Designing a nanobody against pyrroline-5-carboxylate reductase

How does a binder grip a largely helical surface on which nonpolar side chains lie among charged and polar ones? Covering nonpolar atoms releases ordered water, but a polar group stripped of water needs a new partner. This site on pyrroline-5-carboxylate reductase, an enzyme of proline biosynthesis, poses that problem to a nanobody.

Target sequence: MKLGFIGAGNMGGAILRGYLSSGKIQPDDVFVCGRNMEKLEKLCHELEVHGCRTITELMEACDVILLGVKPNMFPEIMPQVAEKYEKNKVLVSMAAGITIENISEFVGPDAKIIRVMPNTPAMVKEAMTSVSRNANVEDECFSQVFDIFQSIGRAEEVDEQLIHCVIGVSGSSPAYTYMYIDALAEAAVHNGMDKEQAVIFAAQSVLGAAKMVLETGVDPVQLRINVCSPGGTTIEAVNTLQEKGFTELVQSGFQAAVEKSKRMSE

Starting nanobody: QVQLQESGGGLVQPGGSLRLSCIASGRIFDDALMGWFRQVPGKERTFVSGILWGSGTTYYVNSVKGRFTISRDRAKNTVYLQMNSLKPEDTAVYYCAAIEWSNYRRYWGQGTQVTVSS

Folding the sequences together gives this model.
Amino acid sequence: MKLGFIGAGNMGGAILRGYLSSGKIQPDDVFVCGRNMEKLEKLCHELEVHGCRTITELMEACDVILLGVKPNMFPEIMPQVAEKYEKNKVLVSMAAGITIENISEFVGPDAKIIRVMPNTPAMVKEAMTSVSRNANVEDECFSQVFDIFQSIGRAEEVDEQLIHCVIGVSGSSPAYTYMYIDALAEAAVHNGMDKEQAVIFAAQSVLGAAKMVLETGVDPVQLRINVCSPGGTTIEAVNTLQEKGFTELVQSGFQAAVEKSKRMSE
Amino acid sequence: QVQLQESGGGLVQPGGSLRLSCIASGRIFDDALMGWFRQVPGKERTFVSGILWGSGTTYYVNSVKGRFTISRDRAKNTVYLQMNSLKPEDTAVYYCAAIEWSNYRRYWGQGTQVTVSS
Repeated sequence: MKLGFIGAGNMGGAILRGYLSSGKIQPDDVFVCGRNMEKLEKLCHELEVHGCRTITELMEACDVILLGVKPNMFPEIMPQVAEKYEKNKVLVSMAAGITIENISEFVGPDAKIIRVMPNTPAMVKEAMTSVSRNANVEDECFSQVFDIFQSIGRAEEVDEQLIHCVIGVSGSSPAYTYMYIDALAEAAVHNGMDKEQAVIFAAQSVLGAAKMVLETGVDPVQLRINVCSPGGTTIEAVNTLQEKGFTELVQSGFQAAVEKSKRMSE
Repeated sequence: QVQLQESGGGLVQPGGSLRLSCIASGRIFDDALMGWFRQVPGKERTFVSGILWGSGTTYYVNSVKGRFTISRDRAKNTVYLQMNSLKPEDTAVYYCAAIEWSNYRRYWGQGTQVTVSS
């Protein structure tokens, strides 16, 4: 498999580094192009991967192409991709607001297109990535691409129609989680804890709670109940958060992200 | 808002020529891709040719390269597609598009029929 990255910013770079470190691909089979030649040359030298001067060069060399650029670059790049697309190639897009149909309008109805929505914890190999395919992508081809995203965390196949929900629940939620960690840490500082230590306690508690959900498979509501001992301090905090509208507040943030995602696809 | 109106379609013999026009009402931003897509009944609409509104850089799919020429007139807010050496395979409804992906806006005309037959 010859793997190409059109754009290797923070997310593209995390995917590239994560997959290389898995040992499932050799650097000699990886190709990258980008607008900033200095950053491109530095990256390719560090990782011993191939730099391409043009999108055309990359398209000619690669079987699987990751479109790792922001949506505002798509008017410029998609016509060039279309000029060199062949039906044996697979396009993988992570751009918000750009649908499989949008891409197929450039490259044709027989094109093999996969749409992914990773999130920023990919940088520490703890991403949650949704993977959606069109009907032209066969299981063997899909599994090859799916393995790339398993190298940076968890991956799940979902219908493309759910991508706005995915953005709300995992795409944007690292930001909500950072807000929660900071809020706990600041409260601890107000009660006398050192800031650096408070951030560590808050972050580790969030990590541990998330691992309890994933590793035990127990419903998060039940896990919440299980940590509330009778007459203890935890139930007082839970009641206060519920009374102040914690659930509705989080869901409002979720819905704002969803509505923005929907507007981006119109 | 941008509204697009195509004209210039029609019936032509193989080897003939047509010139499509697309007039935009409203402002087209410099980073927009203006272009032409075509649709055969029962199939998806597919890209034919585009021009970056600001720079004038042009793009073509391989099947039309050398036969079709896209151009623009910024003063008239108009995009043109000169179609030469037409083939029966070029028969389709041709749609003008303005695509501003940075602000997530895509505008389409109503289409103009091009028919290439003896």

All structures and changes in binding described here are computed predictions, not laboratory measurements. Residues are numbered sequentially along each chain, not by an antibody convention.

In the starting model, binder residues Leu33, Phe37, Phe47, Ile99 and Trp101 gather around target Phe106, while binder Arg45 forms a salt bridge with target Glu105. The interface thus uses the framework as well as the CDR loops. Each round makes a substitution in the current lead, the best design so far.

Round 1. Changing tyrosine 104 to alanine in CDR3 is predicted to be unfavorable for binding. The tyrosine rests against target Pro71 and Met264, and with only a methyl group in its place the binder cannot be positioned reliably. The lost ring surface probably matters. The starting design remains the current lead.

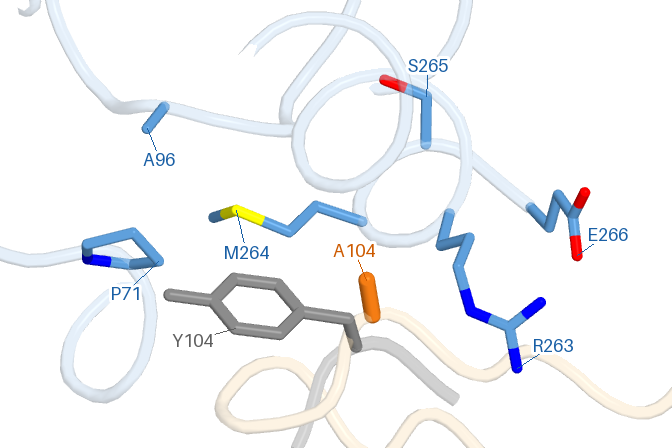
Tyrosine 104 to alanine near target Pro71 and Met264, with the old side chain gray, the new one orange and target residues blue. The close-ups each come from a single predicted structure, whose polar contacts are dashed; the discussion ignores those that don't recur across predictions.

Round 2. Given tyrosine 104 to tryptophan, the variant is expected to surpass the current lead in binding the target. The indole only grazes target Pro71 and Gly97, giving up the contact with Met264, and binder Asn62 loses its hydrogen bond to the backbone of target Glu83. A large aromatic seems to suit the position, although these contacts do not explain the gain. Trp104 is carried forward.

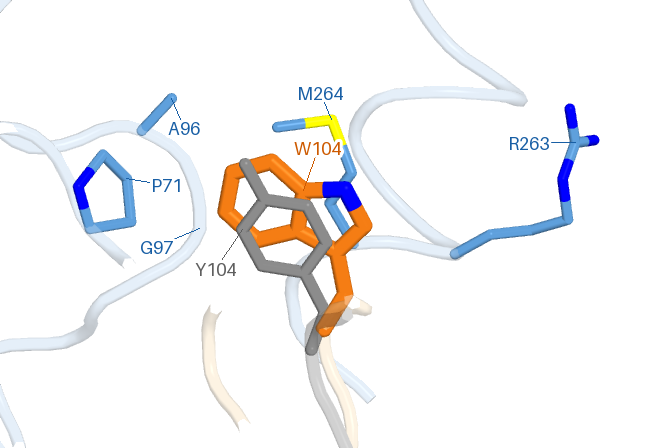
Tyrosine 104 to tryptophan, with target Pro71, Gly97 and Met264.

Round 3. Carrying leucine 33 to valine in CDR1, the nanobody is predicted to bind far worse than the current lead. Leucine lies against a nonpolar patch formed by target Pro75, Pro79 and Phe106. The variant has no dependable binding arrangement, perhaps because valine, a carbon shorter, cannot span that patch. Leu33 stays.

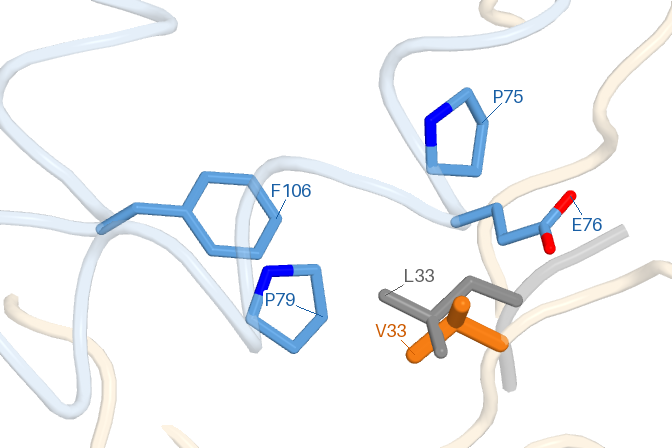
Leucine 33 to valine, with target Pro75, Pro79 and Phe106.

Round 4. Changing leucine 33 to isoleucine is computed to be strongly unfavorable for binding. Again, defined contacts with the patch give way to an uncertain placement. Isoleucine matches leucine in size but, like valine, branches next to the backbone, which suggests that shape matters here as well as hydrophobicity. The substitution is dropped.

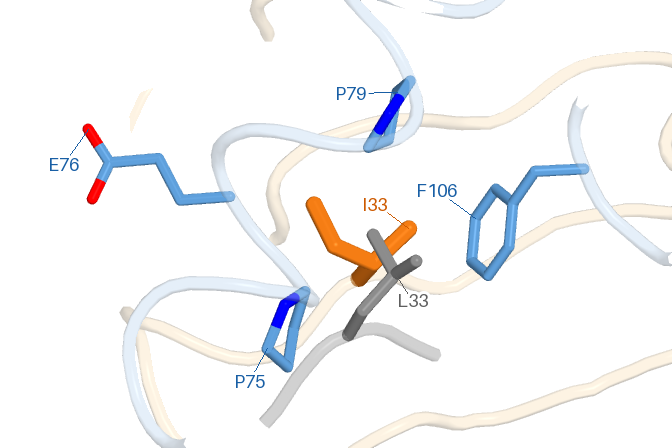
Leucine 33 to isoleucine beside target Pro75, Pro79 and Phe106.

Round 5. Given serine 102 to leucine in CDR3, the variant is expected to fall short of the current lead in binding. Serine brushes target Asn72, whereas leucine finds no lasting partner. One possible cost is a greasy side chain left in water. Ser102 stays.

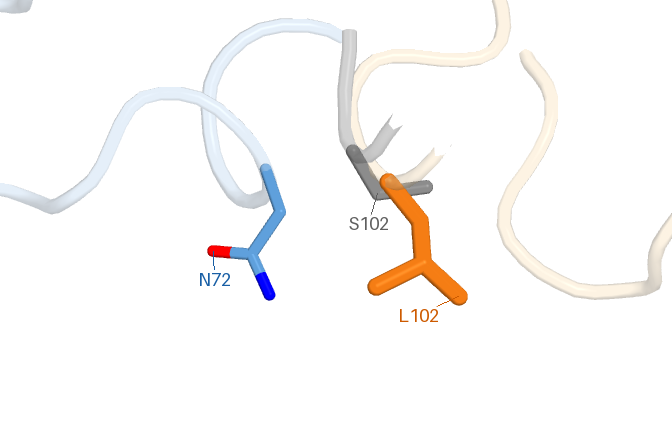
Serine 102 to leucine, with target Asn72.

Round 6. Carrying tyrosine 59 to phenylalanine in CDR2, the nanobody is predicted to bind like the current lead. Both rings lie against target Pro79 and Gln80, so the hydroxyl appears dispensable at this stage. Binder Asn62 regains its hydrogen bond to the backbone of target Glu83 without evident benefit. Tyr59 is retained.

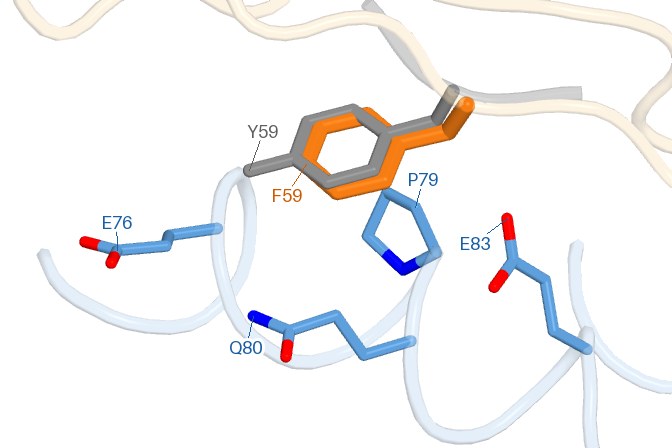
Tyrosine 59 to phenylalanine, with target Pro79, Gln80 and Glu83.

Round 7. Changing serine 102 to lysine is modelled as neutral for binding. Lysine, like serine, makes only glancing contact with target Asn72, and its charged tip can presumably remain in water. The current lead is unchanged.

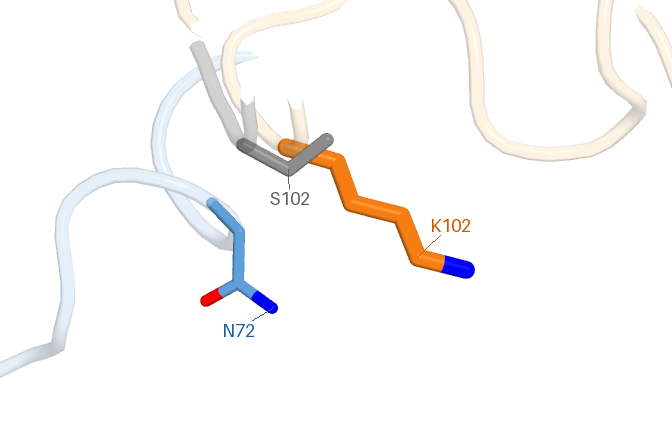
Serine 102 to lysine near target Asn72.

Round 8. Given tyrosine 59 to leucine, the variant is expected to fall far short of the current lead in binding. The ring that covers target Pro79 and Gln80 is gone, and the binder's position becomes uncertain. Since phenylalanine is tolerated, the likely requirement is a flat aromatic face, a common partner for proline rings. Tyr59 stays.

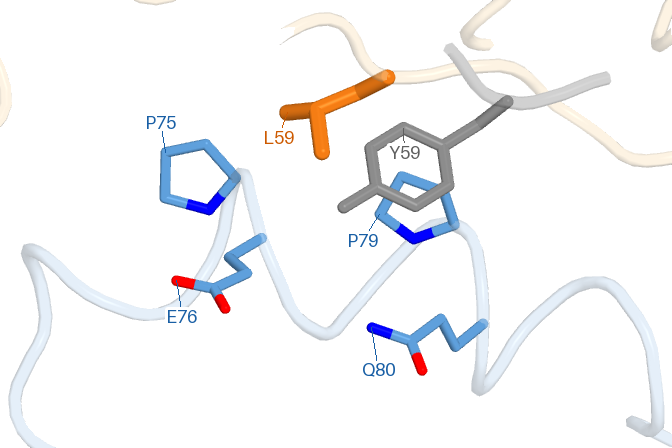
Tyrosine 59 to leucine, with target Pro79 and Gln80.

Round 9. Carrying serine 102 to histidine, the nanobody is predicted to bind about as well as the current lead. The light touch on target Asn72 disappears, and binder Asn62 again bonds to the backbone of target Glu83. Histidine and leucine both lose Asn72, so leucine's penalty more plausibly reflects its nonpolar character. Ser102 is kept.

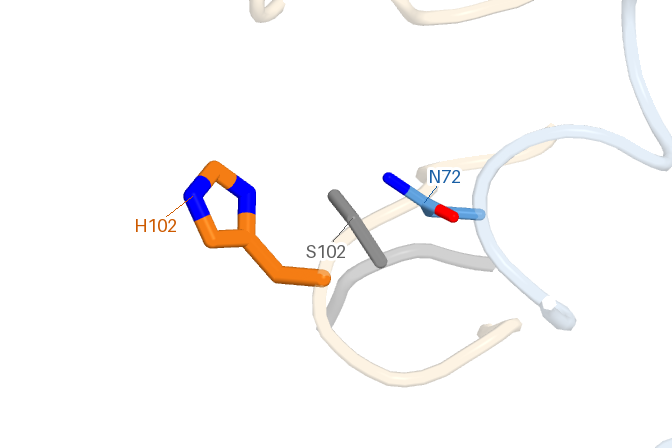
Serine 102 to histidine, with target Asn72.

Round 10. Changing leucine 52 to glutamine in CDR2 is predicted to be favorable for binding. Leucine has no consistent contact with the target, whereas the glutamine amide donates a hydrogen bond to the backbone carbonyl of target Pro75. Binder Phe47 also gains contact with target Ala82, and binder Trp104 forms a hydrogen bond with target Asn102. The new polar anchor may help the wider interface settle. Gln52 is carried forward.

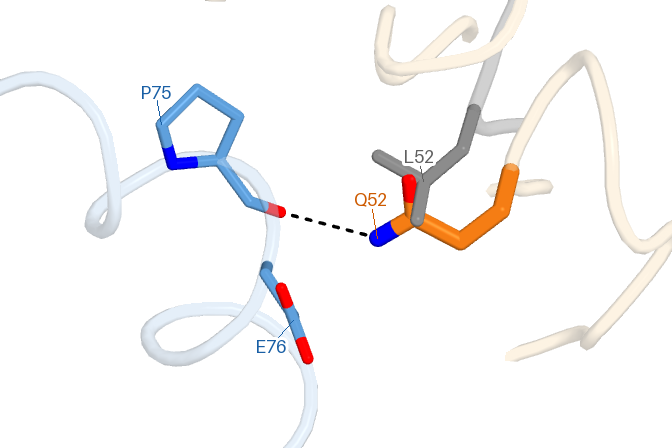
Leucine 52 to glutamine, with target Pro75 and Glu76.

Round 11. Given tryptophan 101 to proline in CDR3, the variant is expected to surpass the current lead in binding by a wide margin. Despite its broad nonpolar contacts in the starting model, the tryptophan by now leans only on target Asn72, and proline does the same. The contacts therefore leave the gain unexplained, though proline's restricted backbone may hold the loop in a suitable shape. Pro101 joins the current lead.

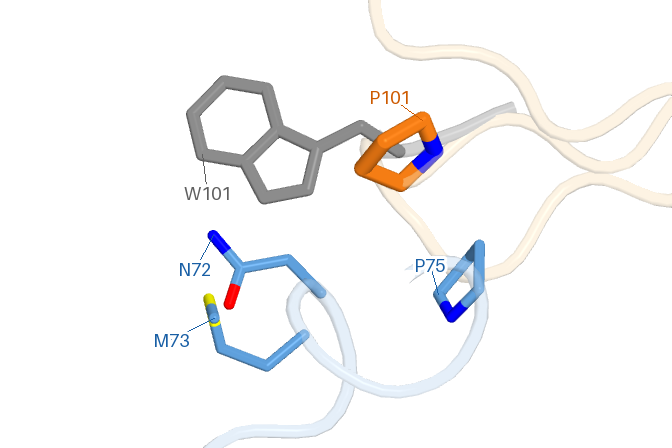
Tryptophan 101 to proline, with target Asn72, Met73 and Pro75.

Round 12. Carrying tyrosine 59 to proline, the nanobody is predicted to bind far worse than the current lead. Tyrosine now meets target Pro79, Gln80 and Glu83, while proline reaches only Pro79. The backbone hydrogen bond from binder Tyr60 to target Glu83 is also lost, so proline may distort the strand besides removing the aromatic face. Tyr59 stays.

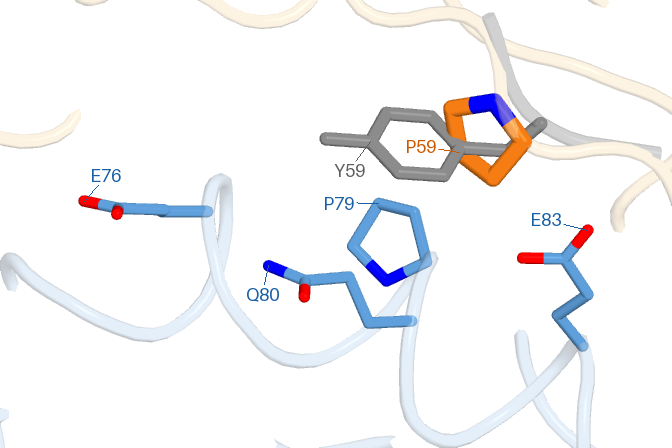
Tyrosine 59 to proline, with target Pro79, Gln80 and Glu83.

Round 13. Changing leucine 33 to threonine is computed to be strongly unfavorable for binding. Threonine touches target Pro75 and hydrogen bonds to its backbone, but loses Pro79 and Phe106. Binder Gln52 meanwhile loses its own bond to target Pro75, and binder Trp104 gains contact with target Phe106. The new interactions apparently cannot replace leucine's coverage of the patch, and Leu33 is kept.

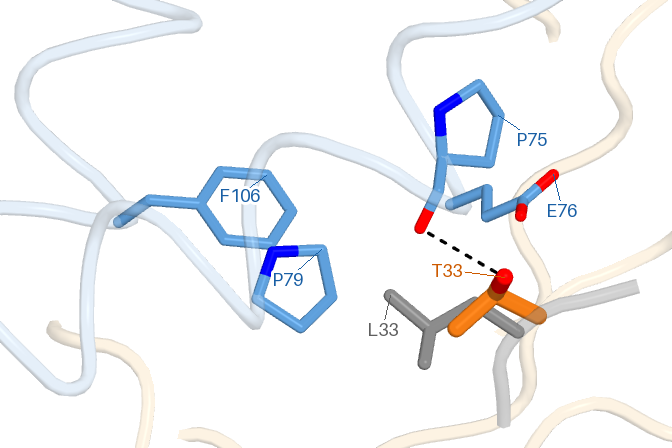
Leucine 33 to threonine, with target Pro75, Pro79 and Phe106.

Round 14. Given phenylalanine 29 to serine in CDR1, the variant is expected to bind the target better than the current lead does. Neither residue engages the target consistently, so contacts offer no explanation; an effect on loop conformation is possible. Ser29 is carried forward.

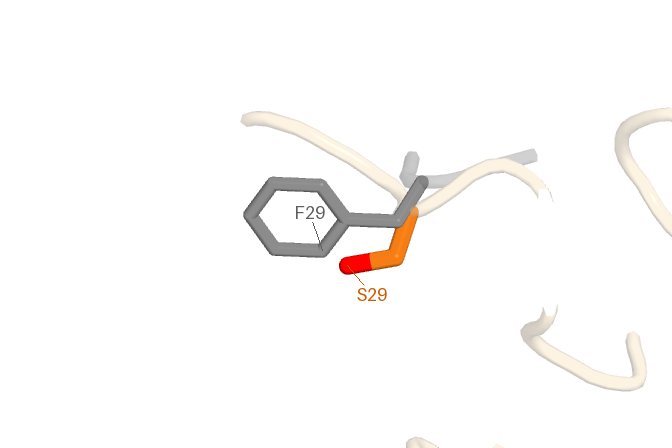
Phenylalanine 29 to serine, with no target residue near enough to be drawn.

Round 15. Carrying tyrosine 59 to leucine, now in the updated background, the nanobody is predicted to bind far worse than the current lead. Tyrosine's contacts with target Pro79, Gln80 and Glu83 give way to a complex that cannot be modelled with confidence. Gains elsewhere seem not to relieve the need for an aromatic ring, so Tyr59 stays.

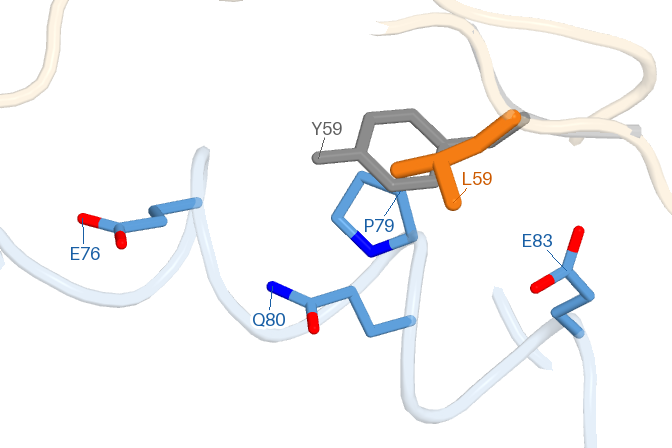
Tyrosine 59 to leucine beside target Pro79, Gln80 and Glu83.

The best design overall comes from round 14. It combines Ser29, Gln52, Pro101 and Trp104, and is predicted to bind far better than the starting nanobody, with a confidently modelled interface.

Final sequence: QVQLQESGGGLVQPGGSLRLSCIASGRISDDALMGWFRQVPGKERTFVSGIQWGSGTTYYVNSVKGRFTISRDRAKNTVYLQMNSLKPEDTAVYYCAAIEPSNWRRYWGQGTQVTVSS

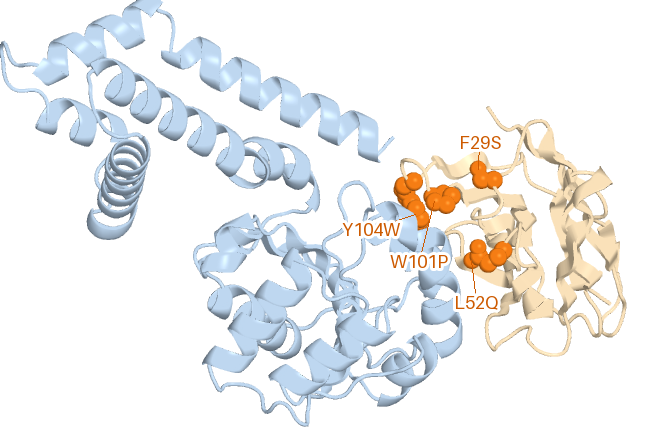
The final complex, with the target pale blue, the binder pale orange and the side chains that differ from the start as orange spheres.

What does this target want from a binder? The predictions favor well-fitted nonpolar cover for target Pro75, Pro79 and Phe106. On the binder, that means leucine at 33 and an aromatic ring at 59, accompanied by Phe37, Phe47 and Ile99, which these rounds leave untested. In CDR3 they favor proline at 101 and tryptophan at 104, whose indole ends up against target Phe74, Pro75, Ile98 and Asn102. Glutamine at 52 supplies a hydrogen bond to the target backbone. Further polar links, also untested, join binder Glu44 to target Ser104, binder Arg45 to target Glu105, and binder Tyr60 to target Glu83.

Binder position 29 fares better as serine than as phenylalanine, and position 102 accepts serine, lysine or histidine. The predictions argue against beta-branched residues at 33, leucine or proline at 59, and leucine at 102.